# Side-chain replacements in a minibinder against a Bacteroidota OsmC family protein

The target, an OsmC family protein from Bacteroidota: MTTEIIYQGELRCKATHERSKTVIATDAPVDNKGKGAAFSPSDLLAVALGTCIITTIGIKTDDWASESSFEGTRIEVTKTMSQDPRRVGQLDVDIYPPAGIQLDDKQRQIAENIAHTCPVAKSLHSDLKQNITFHW

The starting minibinder: SNNSYSKEEVREVVRRIERAIAELERALRAGAKNEARIRHLLTILRRLREHLLRVLRDGAEPQRARYLLRRGRKAVEAARKVLAQ

Predicted structure:
């Protein structure tokens, strides 16, 4: 078992990661009868994509020089819903590497390729548009 | 890969990191031209210091401690290169 989910009523869930016992709370979004007091279930898709991209970059570039580290990268993910059926239609991922990161053109290309091929990116439905932009 | 580490080895790397941080901070106060590069290395060094201090306080799996030591030494060397221009 990877995670246990308890529905707590009032459109709220508690998800416990079995191995670490780390907890995530969810709530329905305001535009779908929730209070917006936590991540919605579909917001977790945005979180999964953003974190998977930067984690995969960290793993694959671990042997790069210290000045080429992506530590301190900021990521903004914007979720856009589609209709018929209601679903996540688009995730816009804006990646801001730290000021002063030292990368050549090949290293930048490697990072961009990883972003499009990370495990979460490969697992999302093909109709979900992924728009991934590095702000070098 | 090594399967052990000593607390004295960790303390030595922490001291080198602290010296590198102080030197980079002095360079910023003196108006160094490569400010963004120095600030990026400071971010890395400060995070490594935090992690290595936790190794001293709480212990760590040997493989993780060895990894942090390698990253610490590498970051200290990068700081020396930036300061040398």
């Amino acid at each position: 078992m990877t995670t246990e989910i308890i529905y707590q009523g009032e459109l709220r869930c508690k998800a416990t990661h079995e191995r670490s016992k780390t907890v995530i709370a969810t709530d329905a979004p305001v535009d779908n009868k929730g209070k917006g007091a936590a991540f919605s279930p579909s917001d977790l898709l945005a979180v999964a994509l953003g974190t998977c991209i930067i984690t995969t970059i960290g793993i694959k570039t671990d042997d790069w020089a210290s000045e080429s580290s992506f530590e301190g990268t900021r990521i903004e993910v914007t979720k856009t819903m589609s209709q018929d059926p209601r679903r996540v239609g688009q995730l816009d991922v804006d990646i801001y590497p730290p000021a002063g990161i030292q990368l050549d053109d090949k290293q930048r290309q490697i990072a961009e390729n990883i972003a499009h091929t990370c495990p979460v990116a490969k697992s999302l439905h093909s109709d979900l548009k992924q728009n991934i932009t590095f702000h070098w | 890969s090594n399967n052990s580490y000593s607390k004295e080895e960790v303390r030595e790397v922490v001291r080198r990191i602290e010296r590198a941080i102080a030197e980079l901070e002095r360079a910023l106060r003196a108006g160094a031209k490569n400010e963004a590069r120095i600030r990026h290395l400071l971010t890395i060094l400060r995070r490594l210091r935090e992690h290595l201090l936790r190794v001293l306080r709480d212990g760590a799996e040997p493989q993780r401690a060895r990894y942090l030591l390698r990253r610490g030494r590498k970051a200290v060397e990068a700081a020396r290169k930036v300061l040398a221009q």

All structures and outcomes here were computed by structure prediction, and no binding was measured.

## Trial 1: R71W

Binder R71, on helix 3, hydrogen-bonded to the backbone of target D62. With tryptophan there, the design was predicted to bind more weakly than the start. It could not be placed reliably, perhaps because a rigid ring cannot reach the acidic loop as a flexible, positive side chain can.

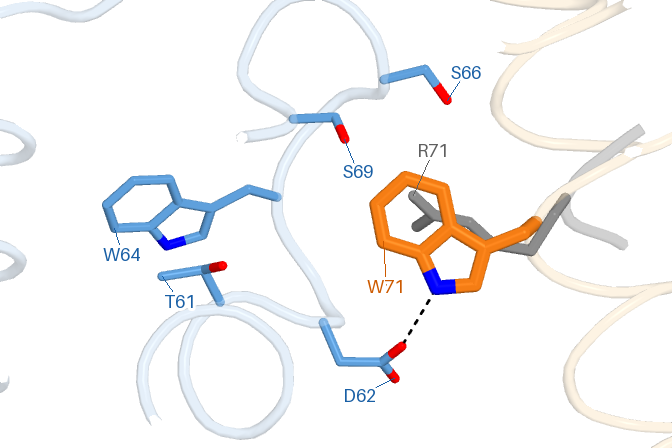
R71W near target D62, W64 and S66, with the old side chain gray, the new one orange and target residues blue. These views use one predicted model apiece and draw its polar contacts as dashes; the text goes by what most predictions agree on, which may be fewer bonds.

## Trial 2: K74S

Binder K74, also on helix 3, hydrogen-bonded to the backbone of target W64. Serine was predicted to be neutral and was not kept. It bonded to target S66 while binder R71 took over the W64 backbone, which may have compensated.

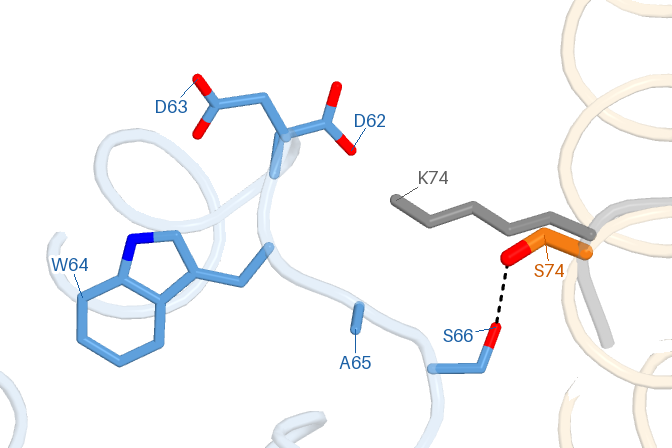
K74S near target W64 and S66.

## Trial 3: A36F, R37M and A75S

On binder helix 2, A36 rested against target A99 and R37 against Q102; on helix 3, A75 grazed target S66. The triple replacement underperformed the start in silico. Its placement was uncertain, and although phenylalanine may have crowded the loop, no single change could be blamed.

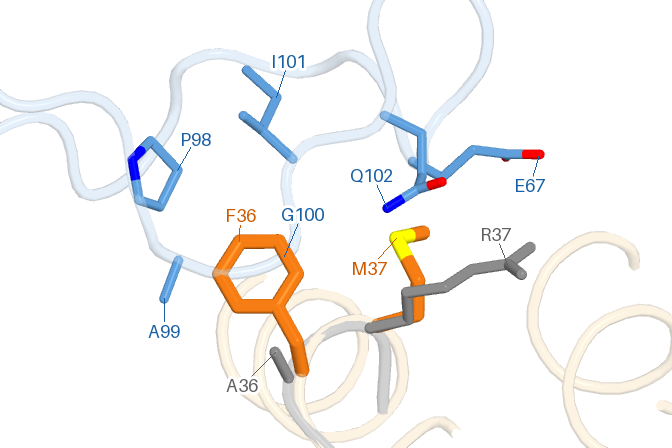
A36F and R37M, laid onto the earlier design's pose, near target A99 and Q102.

## Trial 4: I44L and R47K

Binder I44 lay against target S69, and R47, a turn further along helix 2, formed a salt bridge with target E71. The pair was inferior to the start by the score. Despite conserved chemistry, no dependable pose emerged, suggesting that shape or reach mattered at one or both positions.

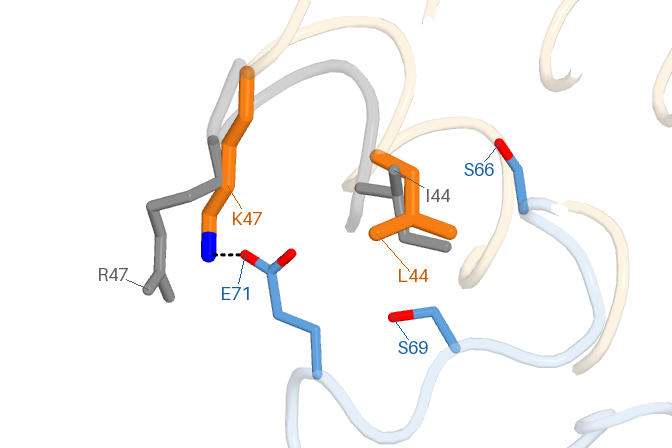
I44L and R47K near target S69 and E71.

## Trial 5: L48R

Binder L48, on helix 2, had no consistent contact with the target. The arginine variant was predicted to bind more tightly and became the current lead. R48 formed a salt bridge with target E71, as did binder R71, while I44 packed against the same glutamate. Reaching that acid with a positive charge probably explained the gain.

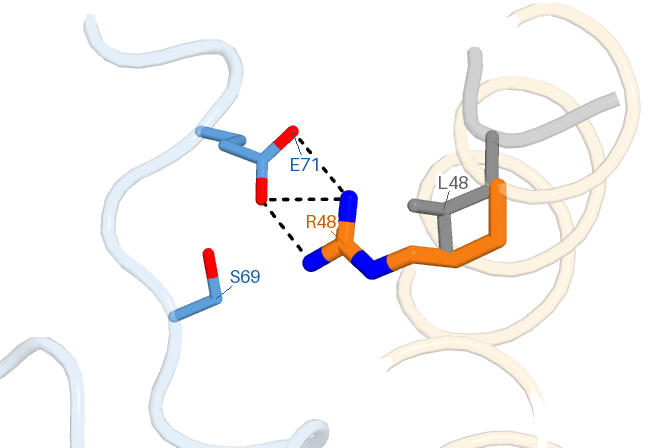
L48R near target S69 and E71.

## Trial 6: H40Y

Binder H40, on helix 2, nestled among target E67, P98, G100 and I101 and hydrogen-bonded to the S69 backbone. Tyrosine was predicted to be strongly deleterious and was dropped. No credible complex resulted; the larger ring probably could not reproduce histidine's combination of fit and hydrogen bonding.

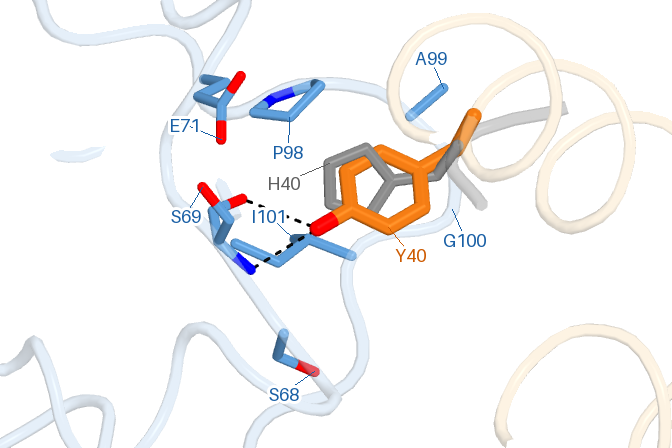
H40Y near target S69, P98, G100 and I101.

## Trial 7: A20S and R47N

Binder A20, on helix 1, made no regular target contact, whereas R47 paired with target E71. The variant outperformed the current lead in silico, and both replacements were carried forward. N47 hydrogen-bonded to E71, S20 stayed clear, and binder R71 gained a salt bridge with target D62, though some other contacts lapsed. With R48 supplying charge, a neutral partner may have suited E71, but neither change was tested alone.

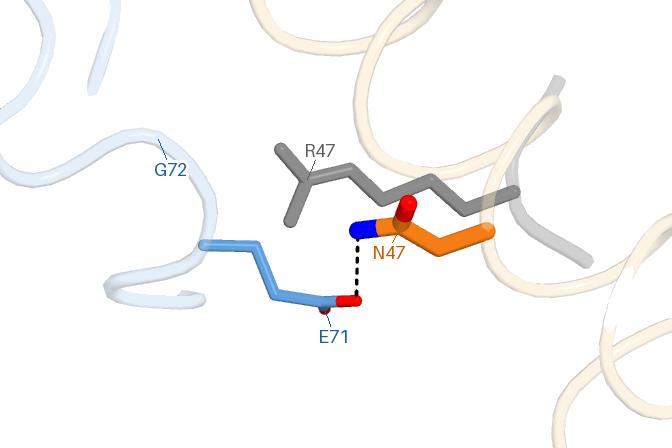
R47N near target E71 and G72.

## Trial 8: I44V

Binder I44 still leaned on target S69. Shortening it to valine left the score about level, so isoleucine stayed. V44 only brushed target S66, S69 and E71, but new packing by binder H40 on S69 and L41 on E67 may have offset the loss.

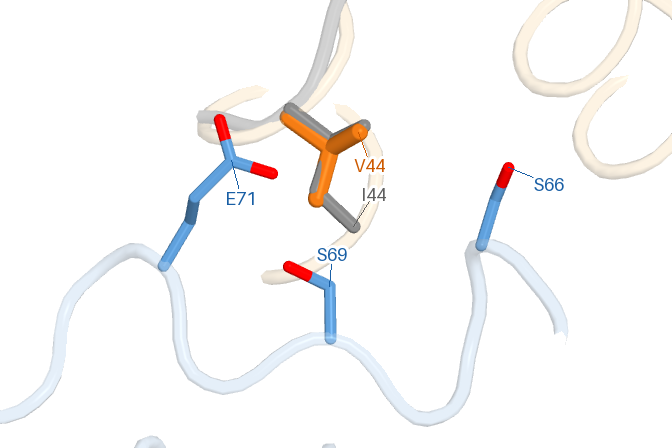
I44V near target S66, S69 and E71.

## Trial 9: H40S, N47S and R48N

Binder H40 spanned two target loops, while N47 and R48 held target E71. Replacing all three was predicted to weaken binding greatly, and the current lead stood. The model found no convincing pose. Losing the ring and the charge together plausibly removed two anchors, though their shares could not be separated.

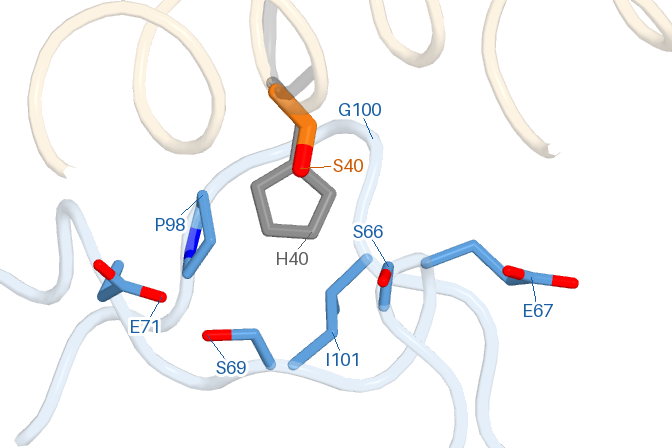
H40S, laid onto the earlier design's pose, near target E67, S69, P98 and I101.

## Trial 10: R71K

Binder R71 formed a salt bridge with target D62. Lysine proved superior by the score and entered the current lead. It kept the bridge and added a hydrogen bond to the D62 backbone, so its compact charged tip may have been better placed to do both.

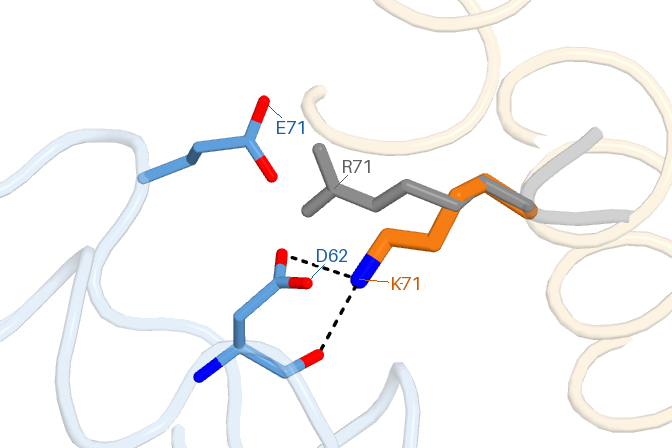
R71K near target D62 and E71.

## Trial 11: R48L

Binder R48 was paired with target E71. Restoring leucine was predicted to be deleterious, so arginine remained. L48 made no lasting contact, and binder I44 lost its packing on target S69. This reversal supported the value of the salt bridge.

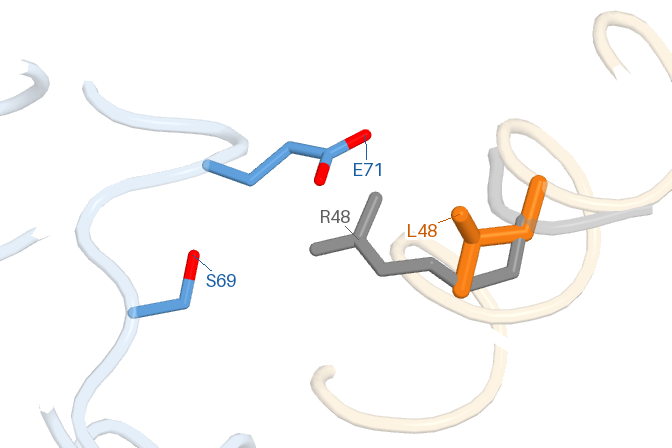
R48L near target S69 and E71.

## Trial 12: I44V

Valine again replaced binder I44, which touched target S69, this time with K71 present. The predicted effect was neutral, and the change was not adopted. V44 made only glancing contacts while binder L41 gained packing on target S66, suggesting that the extra methyl group was dispensable.

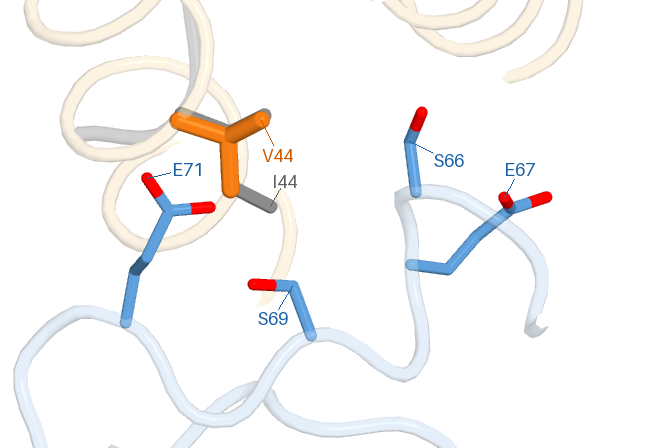
I44V near target S66, E67, S69 and E71.

## Trial 13: H40F

Binder H40 combined packing between the target loops with a hydrogen bond to the S69 backbone. The phenylalanine variant was predicted to bind far more weakly and was discarded. F40 touched all the same target residues but could not form that bond, and binder A36 and I44 lost their packing on target A99 and S69. An aromatic ring alone apparently did not suffice.

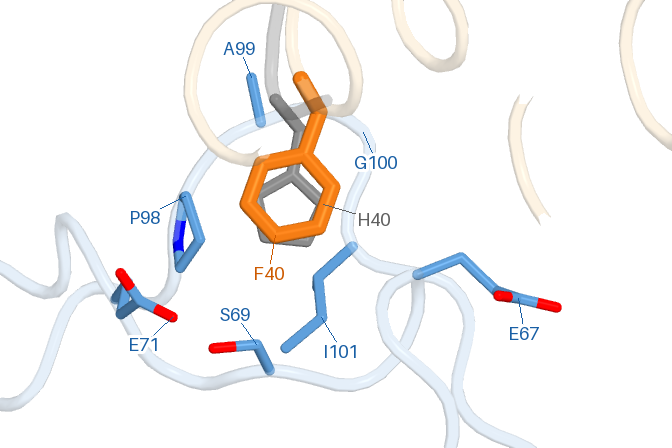
H40F near target E67, S69, P98, G100 and I101.

## Trial 14: A36R, I44L and R48H

Binder A36 touched target A99, I44 touched S69, and R48 bridged to E71. The combination was far inferior by the score and was set aside. L44 packed more widely, on target S66, S69 and E71, but R36 merely skimmed A99 and G100, and H48 scarcely reached E71. The lost salt bridge probably contributed, as in trial 11, though the other changes may have added to the cost.

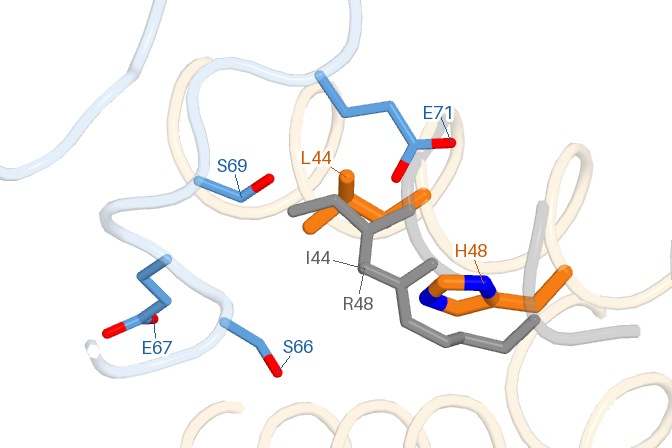
I44L and R48H near target S66, S69 and E71.

## Trial 15: R37H and N47K

Binder R37 lay against target Q102, and N47 hydrogen-bonded to target E71. This pair underperformed in silico, leaving the current lead in place. H37 preserved the Q102 packing, whereas K47 hardly met E71 despite its complementary charge. The missing hydrogen bond was a possible cause, but was not isolated.

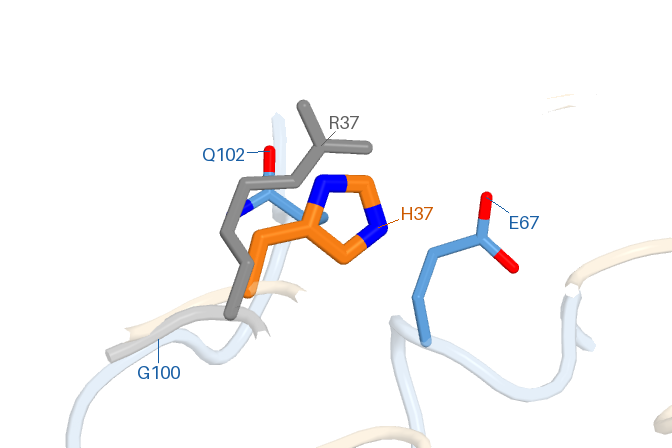
R37H near target E67, G100 and Q102.

## Trial 16: R70A

Binder R70, on helix 3, had no stable target contact. Alanine made no appreciable difference to the score and was not retained. It also stayed off the target, suggesting that this charge, unlike neighbouring K71, contributed little.

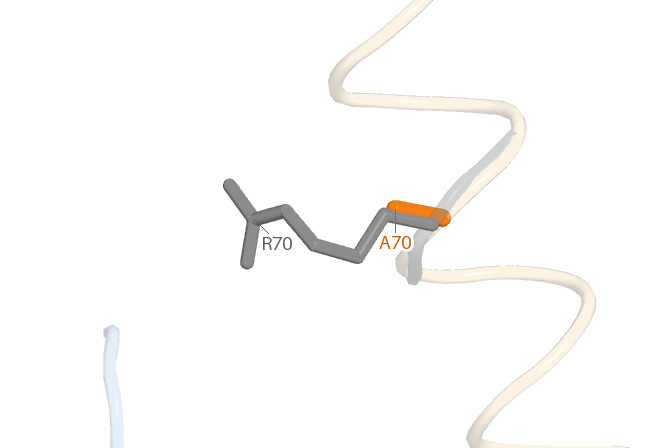
R70A, with no target residue close enough to be drawn.

## Trial 17: K74R and A78R

On binder helix 3, K74 now only grazed target S66, and A78 lightly touched S66 and E67. With two arginines, the design was predicted to bind much more weakly and was rejected. R74 remained peripheral, while R78 packed against both residues and formed a salt bridge with E67. These seemingly favorable contacts did not explain the decline.

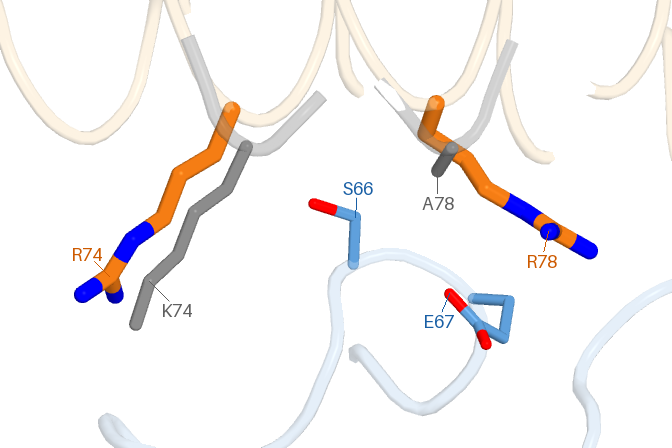
K74R and A78R near target S66 and E67.

## Trial 18: E8A, I44V and V82L

Binder E8 on helix 1 and V82 on helix 3 lacked steady target contacts, while I44 rested on target S69. Together the replacements were predicted to be beneficial, and all joined the current lead. A8 and L82 stayed off the target and V44 touched it lightly, while binder H40 gained packing on target S69 and L41 on S66. Since I44V alone had been neutral, the other changes probably mattered, perhaps through helix stability, but the contacts did not show how.

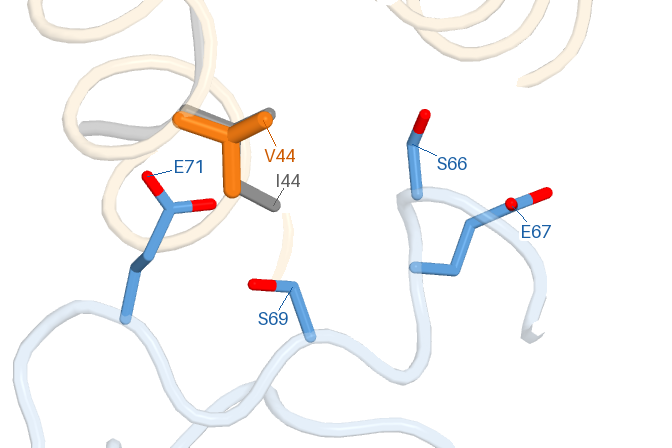
I44V near target S66, E67, S69 and E71.

## Trial 19: K71P

Binder K71 held target D62 through a salt bridge and a backbone hydrogen bond. Proline underperformed in silico, so lysine was kept. P71 lost both interactions and only brushed target S66, and binder H40 lost its packing on target S69. Proline may also have distorted helix 3.

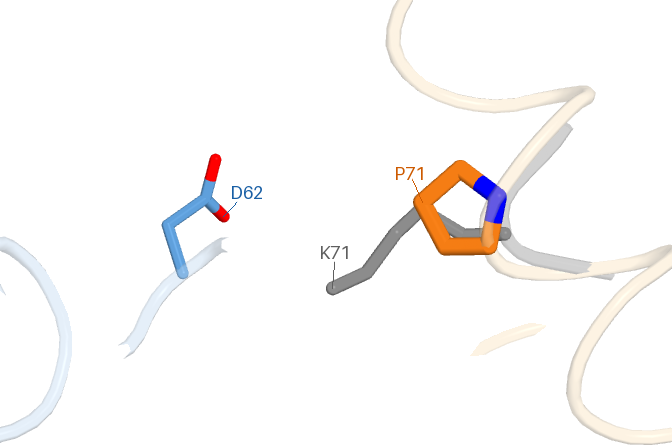
K71P near target D62.

## The final design and what the target wants

The best design came from trial 18 and carried E8A, A20S, I44V, R47N, L48R, R71K and V82L. It was far superior to the start by the score, with a confidently modelled interface.

Its sequence: SNNSYSKAEVREVVRRIERSIAELERALRAGAKNEARIRHLLTVLRNRREHLLRVLRDGAEPQRARYLLRKGRKAVEAARKLLAQ

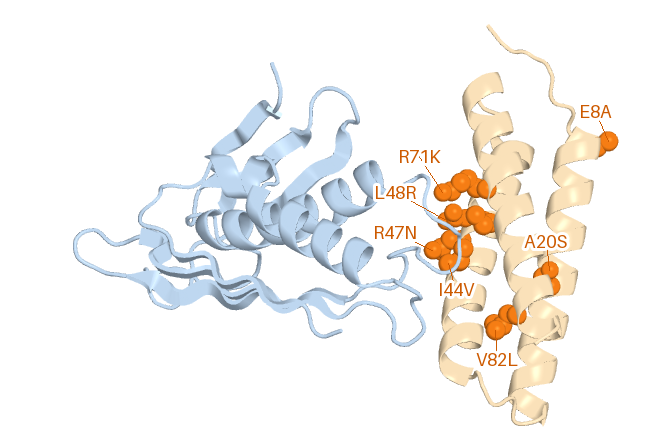
The whole final complex, with the target pale blue, the binder pale orange and side chains that differ from the start as orange spheres.

The predictions favor three anchors on the target's loops. Histidine at binder position 40 packed among target E67, S69, P98, G100 and I101 while bonding to the S69 backbone. Arginine at 48 paired with target E71, supported by a hydrogen bond from N47. Lysine at 71 engaged both the side chain and the backbone of target D62.

Around these, binder A36 packed on target A99, R37 bonded to Q102, L41 covered S66 and E67, T43 touched E71, Y67 bonded to D62, and the A75 backbone bonded to S66. None of these positions was varied alone. Position 44 accepted isoleucine or valine, and 70 and 74 tolerated smaller side chains.

The predictions argue against phenylalanine or tyrosine at 40, losing the charge at 48, and tryptophan or proline at 71. Leucine at 44, lysine at 47 and bulk at 36 or 78 are suspect, though tested only in combinations. Positive charge appeared to help at particular positions facing target D62 and E71, but an extra salt bridge elsewhere did not guarantee tighter predicted binding.